# Fitting a nanobody to a Brevibacillus ribonuclease P protein

The nanobody covers a surface of the Brevibacillus ribonuclease P protein component where helices meet strands, with aromatic and aliphatic side chains lying among polar and basic ones. Every structure and binding outcome here is computed; nothing is measured.

Target sequence: MHRSHRLKKNEQFQAVFQRGSSAANKQFVLYSAKQEGQAAFRAGISVSKKIGNAVVRNRVKRLIREAVARMESDIPVGLDLVIIARPGVEAMTLEAIEQSLLHVMKRAKVIKQAPVHNGKRDGKRG

Starting nanobody: QVQLQESGGGLVQAGGSLRLSCAASGSDGIILSMGWYRQAPGKQRELVAAIYIIGIAQYANSVKGRFTISRDNAANTVYLQMNSLKPEDTAVYYCNVKVISVERGDQDYWGQGTQVTVSS

Predicted structure:
Amino acid sequence: MHRSHRLKKNEQFQAVFQRGSSAANKQFVLYSAKQEGQAAFRAGISVSKKIGNAVVRNRVKRLIREAVARMESDIPVGLDLVIIARPGVEAMTLEAIEQSLLHVMKRAKVIKQAPVHNGKRDGKRG
Amino acid sequence: QVQLQESGGGLVQAGGSLRLSCAASGSDGIILSMGWYRQAPGKQRELVAAIYIIGIAQYANSVKGRFTISRDNAANTVYLQMNSLKPEDTAVYYCNVKVISVERGDQDYWGQGTQVTVSS
């Protein structure tokens, strides 16, 4: 995930939590909120200390950033997202993380329902 | 099903302090936020303070600098320390807990309310 797509300021996170909608699956909680404008989407990633030490958490963040980058053309402009990893994510491969993120993005209606199948989305692999 | 146990509140003179607490139990999902809303007679319920899943807090402008929200994650308990109380803080304070689960989605849970009365 390119740095231009990152939420950085506490105020941005607060706005997403205050105004946004949430969805969840086994591995993630996803908040989504509309921006005031139509800029490219931004995403913040939170990995709890329950998931592991700093090395583990940084690896998980890196894998999540890579997974988001693989689907970024499917994410609409004008959205701010907060991605919260749940325990268990630390044991997953990049491909499993990507599929789980795609799943929760669809539940949140951030990404439209997949085309007829396979499609696929072409999730790129790491 | 989440159950909320509220405590604290009461009558206090202006300038005084109170501490509210709310313990959540029975959740089969993830607590997204815990916090407090308040409602004075004839007014709409308004947010006072919330603490979100990643630890970020939010406050109503009218209470910033006077109220502090905190959470004990092990006990799933949220606290509201209310300092420098004013008569306009008089209201019923409701604990609010937002939970999400894969099965049921978003759920809001509300306490029964705790009266806070600030005399001049």

Numbering is sequential along each chain, not by an antibody scheme. Initially, the binder's CDR1 loop rests on target V29, Y31 and R86. CDR2 covers target F13, F17, S46 and I84 and hydrogen-bonds to Q14 and Q18, while CDR3 follows target S22 through N25 and reaches R107. Each trial mutates the running best, which is replaced only when a variant improves on it.

1. Does changing L to I at position 32 and Y to F at position 52 weaken the interaction? Prediction: Yes, greatly. Binder L32 in CDR1 originally lies against target Y31, and Y52 in CDR2 against target F17. The variant cannot be placed reliably, suggesting that leucine's shape, tyrosine's hydroxyl or both matter beyond simple hydrophobicity.

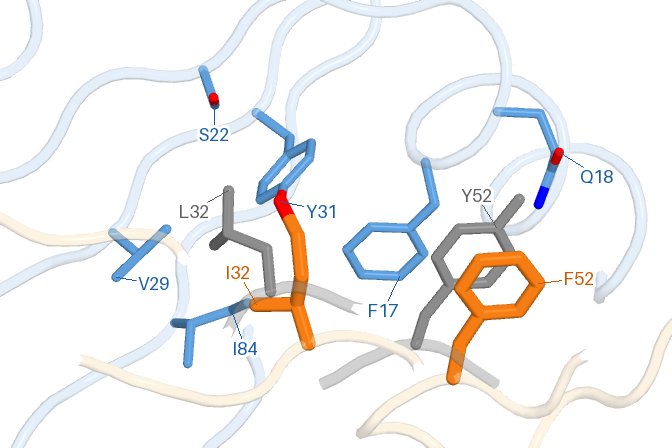
L to I at 32 and Y to F at 52, with old side chains gray, new ones orange, and target residues, including F17 and Y31, blue. Dashes in these pictures mark polar contacts in a single prediction; only those that persist from model to model count as bonds in the text.

2. What's the likely effect of Y to L at position 52 with V to L at position 102? Prediction: Likely a large loss in binding. Beforehand, binder Y52 meets target F17, while V102 in CDR3 touches target N25 and makes a backbone hydrogen bond to R107. No dependable pose remains. Losing the aromatic pairing may be responsible, but neither mutation is isolated.

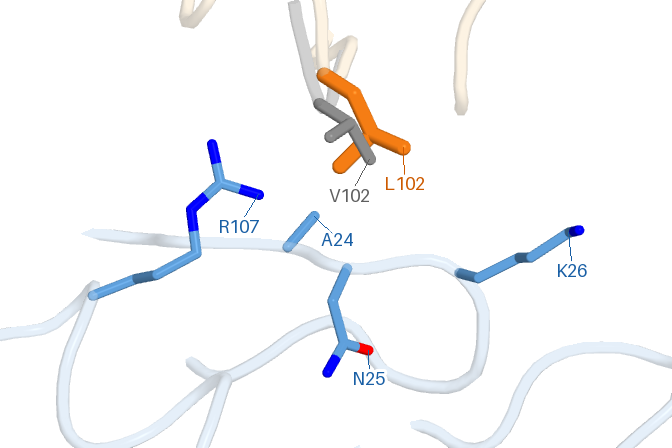
V to L at 102, with target A24, N25, K26 and R107.

3. Is binding stronger or weaker with L to N at position 32? Prediction: Much weaker. Leucine's contact with target Y31 gives way to an uncertain pose. Asparagine is similar in size but polar, so it probably makes a poor partner for that ring.

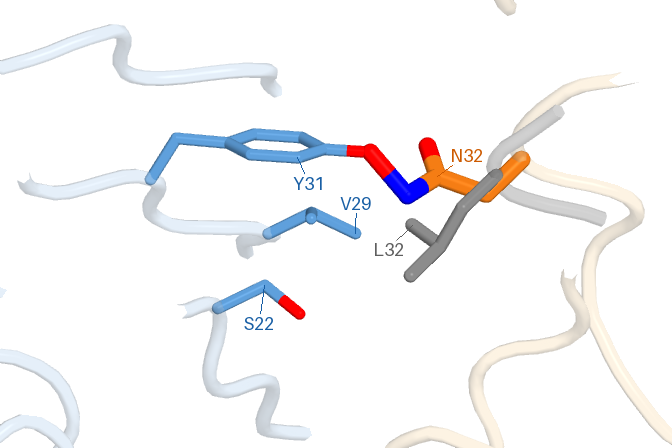
L to N at 32, with target S22, V29 and Y31.

4. Does Q to S at position 58 bring stronger binding than the running best? Prediction: Yes, stronger binding results, and the mutation is kept. This CDR2 residue gives up its packing and hydrogen bond with target Q18 and now only grazes Q14. Those contacts do not explain the gain.

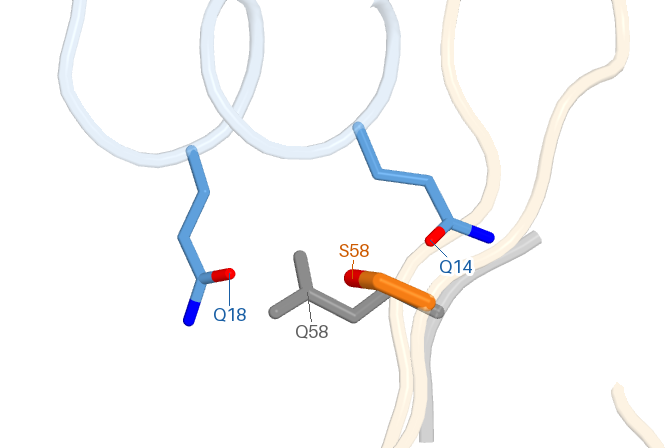
Q to S at 58, with target Q14 and Q18.

5. Does I to F at position 53, with V to Y at position 102, strengthen the binder's hold? Prediction: No, binding gets far weaker. Binder residue 53 in CDR2 still meets target I84. Residue 102 goes from brushing target A24 and R107 to lying against N25 and K26, with a backbone hydrogen bond to R107. Despite the added contact, either ring may be too bulky.

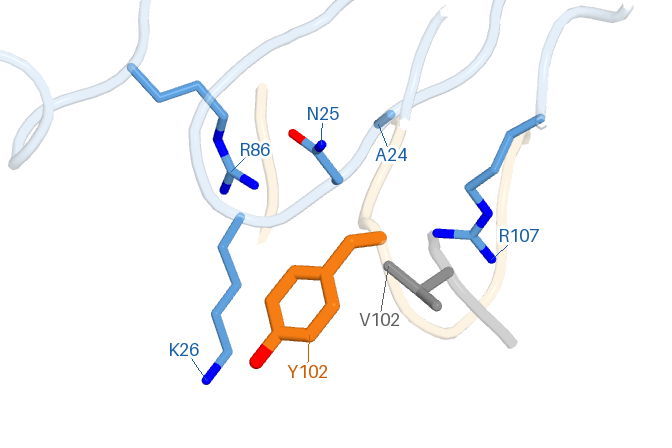
V to Y at 102, with target A24, N25, K26 and R107.

6. Does Q to E at position 107 weaken the interaction? Prediction: No, it is essentially unaffected, and the running best stands. This binder CDR3 position has no lasting target contact in either form, so the new charge has no evident partner.

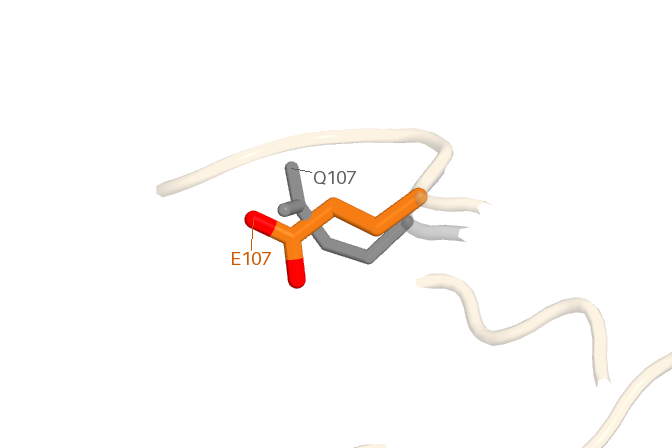
Q to E at binder position 107, with no target residue near enough to draw.

7. What's the likely effect of E to D at position 103 with R to G at position 104? Prediction: Likely a gain in binding, and both carry forward. In CDR3, residue 103 begins to brush target R107, while 104 stays out of steady contact. A better-placed acid, one less positive charge or glycine's flexibility could each contribute.

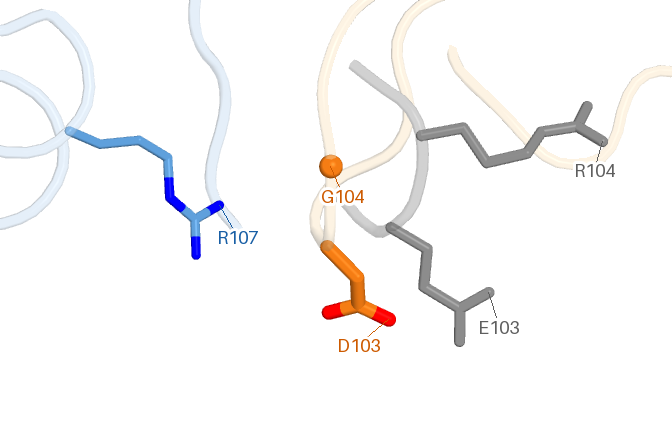
E to D at 103 and R to G at 104, with target R107.

8. Is binding stronger or weaker after D to T at position 28 and K to R at position 98? Prediction: Stronger, so both join the running best. Neither binder position, in CDR1 and CDR3 respectively, steadily touches the target before or after, leaving the improvement unexplained by contacts.

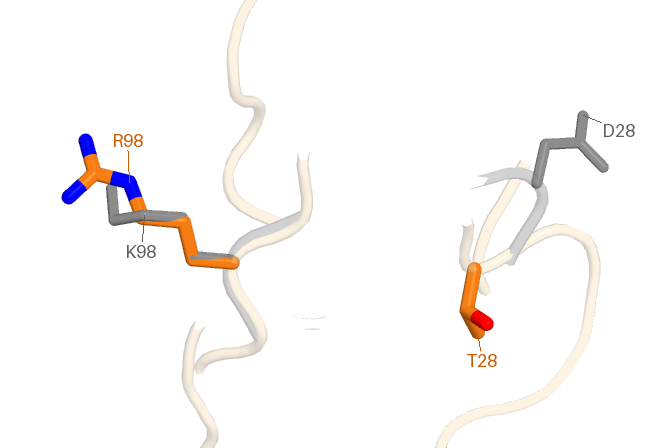
D to T at 28 and K to R at 98, with the old binder laid onto the new pose.

9. Does D to A at position 106 bring stronger binding than the running best? Prediction: No, the two about match, and aspartate stays. Both versions of this CDR3 residue only skim target S22, suggesting that the charge contributes little in this design.

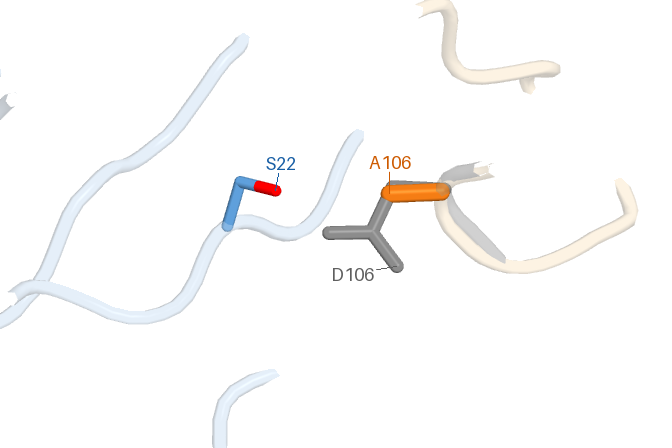
D to A at 106, with target S22.

10. Does A to T at position 57 strengthen the binder's hold? Prediction: No, binding stays roughly where it is, and alanine remains. This CDR2 residue keeps its hydrogen bond to target Q14. The bond uses the binder's backbone, which probably explains the tolerance.

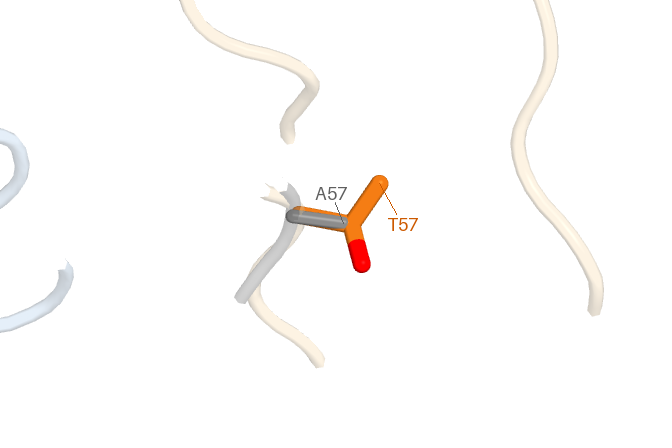
A to T at 57, with no target residue drawn.

11. Does L to I at position 32, with Y to L at position 52, weaken the interaction? Prediction: Yes, severely. The original residues rest on target Y31 and F17 respectively, whereas the variant has no trustworthy placement. Both replacements are hydrophobic, so shape seems to matter, though their effects cannot be separated.

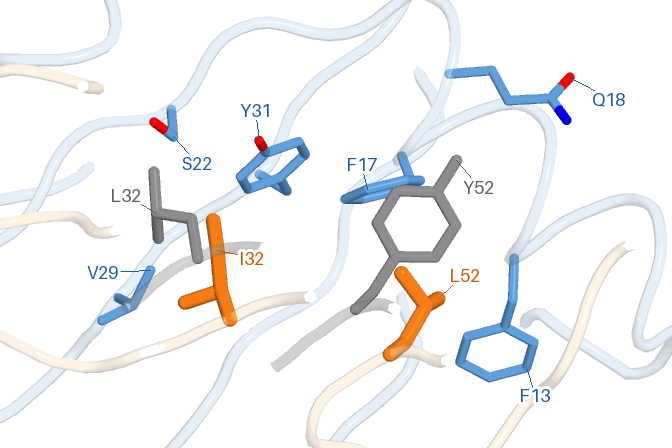
L to I at 32 and Y to L at 52, with target residues including F17 and Y31.

12. What's the likely effect of Q to E at position 107 on the present running best? Prediction: Likely a loss in binding, so glutamine stays. Again, neither side chain has a steady target contact. The contacts offer no explanation, but a mutation that is neutral in one design can evidently cost something in another.

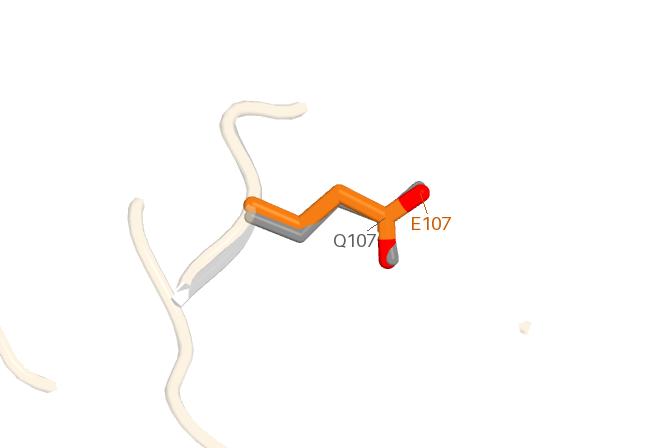
Q to E at binder position 107, with no target residue in view.

13. Is binding stronger or weaker with I to V at position 56 and S to D at position 101? Prediction: Far weaker. Binder I56 in CDR2 lies against target F13, Q14 and F17, and the shorter valine loses F13. In CDR3, residue 101 loses its light touch on target A24. Reduced hydrophobic packing is a plausible cause, as is the added charge.

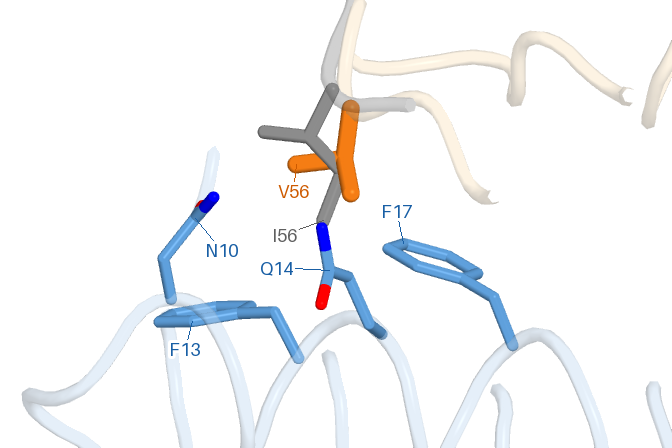
I to V at 56, with target N10, F13, Q14 and F17.

14. Does I to K at position 56 bring stronger binding than the running best? Prediction: No, binding weakens sharply. Isoleucine's fit against target F13, Q14 and F17 is replaced by no reliable pose. Burying a charge beside these phenylalanines is probably costly.

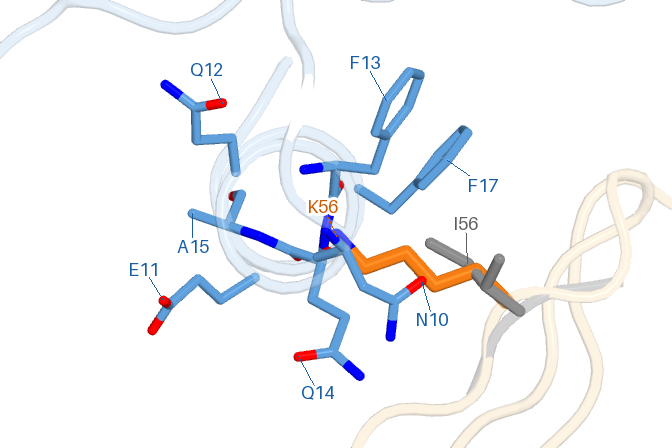
I to K at 56, laid onto the earlier pose, with target residues including F13, Q14 and F17.

15. Does G to P at position 105 strengthen the binder's hold? Prediction: Yes, it strengthens binding, and proline is kept. Neither residue steadily contacts the target. Nearby, however, binder D103 gains a backbone-to-backbone hydrogen bond with target A24, plus a backbone hydrogen bond and salt bridge to target R107, while binder V102 loses its backbone bond to that arginine. Proline restricts the backbone and may hold CDR3 in a better-fitting shape.

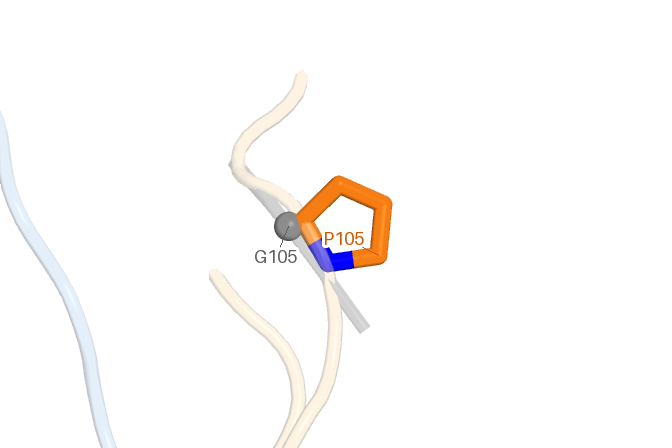
G to P at 105, with no target residue close enough to show.

16. Does I to F at position 53, with D to F at position 103, weaken the interaction? Prediction: Yes, by a wide margin. Binder I53 lightly touches target F17, V29, Y31 and I84, and binder D103 bonds to target A24 and R107. The variant's pose is uncertain. Crowding at 53 would fit trial 5 too, but losing the polar residue at 103 may also matter.

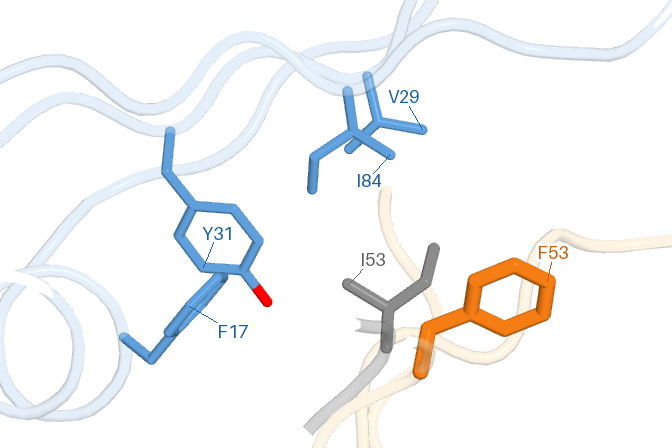
I to F at 53, laid onto the earlier pose, with target F17, V29, Y31 and I84.

17. What's the likely effect of D to N at position 103? Prediction: Likely no real change, so aspartate stays. Asparagine loses the salt bridge but keeps the backbone bonds to target A24 and R107 and adds contact with N25. The charge appears dispensable, perhaps because the backbone does the work or the new contact compensates.

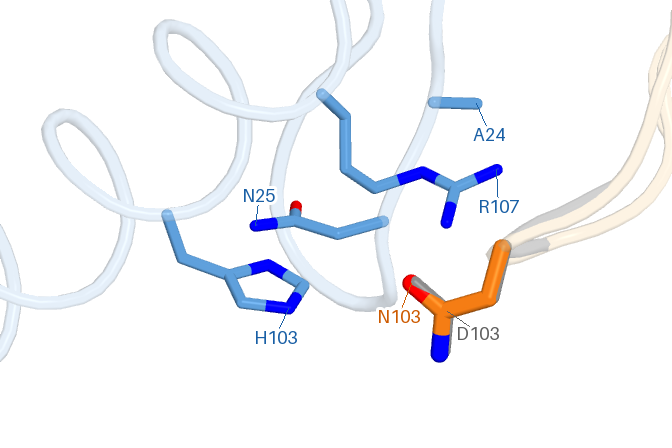
D to N at 103, with target A24, N25, H103 and R107.

18. Is binding stronger or weaker with I to M at position 54 and D to E at position 106? Prediction: Much weaker. Binder residue 54 in CDR2 still meets target F13, F17, S46 and I84. Residue 106 keeps its hydrogen bond to target S22 and adds one to that residue's backbone, while binder I53 settles against target F17 and I84. These contacts do not explain the loss, though longer, more flexible side chains may cost more to hold still.

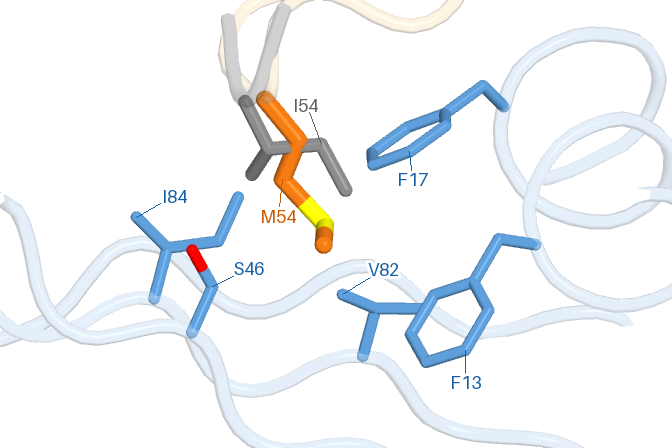
I to M at 54, with target F13, F17, S46, V82 and I84.

The overall best is the design from trial 15, predicted to be far better than the start and to have a confidently modelled interface. It carries D to T at position 28, Q to S at 58, K to R at 98, E to D at 103, R to G at 104 and G to P at 105.

Final nanobody: QVQLQESGGGLVQAGGSLRLSCAASGSTGIILSMGWYRQAPGKQRELVAAIYIIGIASYANSVKGRFTISRDNAANTVYLQMNSLKPEDTAVYYCNVRVISVDGPDQDYWGQGTQVTVSS

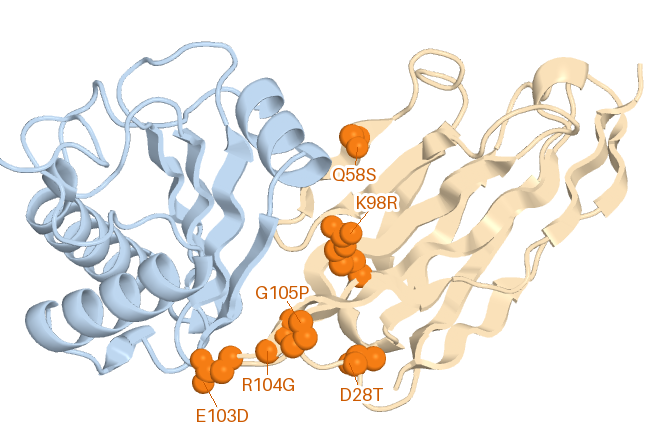
The final complex, with the target pale blue, the binder pale orange and side chains that differ from the start as orange spheres.

So what does this target want? The predictions favor keeping the binder's hydrophobic contacts: I30 on target V29 and R86, L32 on target Y31, aromatic Y52 on target F17, and branched I54 and I56 around target F13. Beside them, they favor a small polar serine at binder position 58, which in the final model hydrogen-bonds to target Q18, while the backbone at 57 bonds to target Q14.

In CDR3, the favored design lays aliphatic I100 and V102 along target S22 through K26. It has proline at 105 and accepts aspartate or asparagine at 103, whose backbone bonds to target A24 and R107. The predictions argue against asparagine at binder position 32, lysine at 56 and, less consistently, glutamate at 107. Replacing binder Y52 or I54, or enlarging I53 or V102, also looks risky, although that evidence comes only from paired mutations.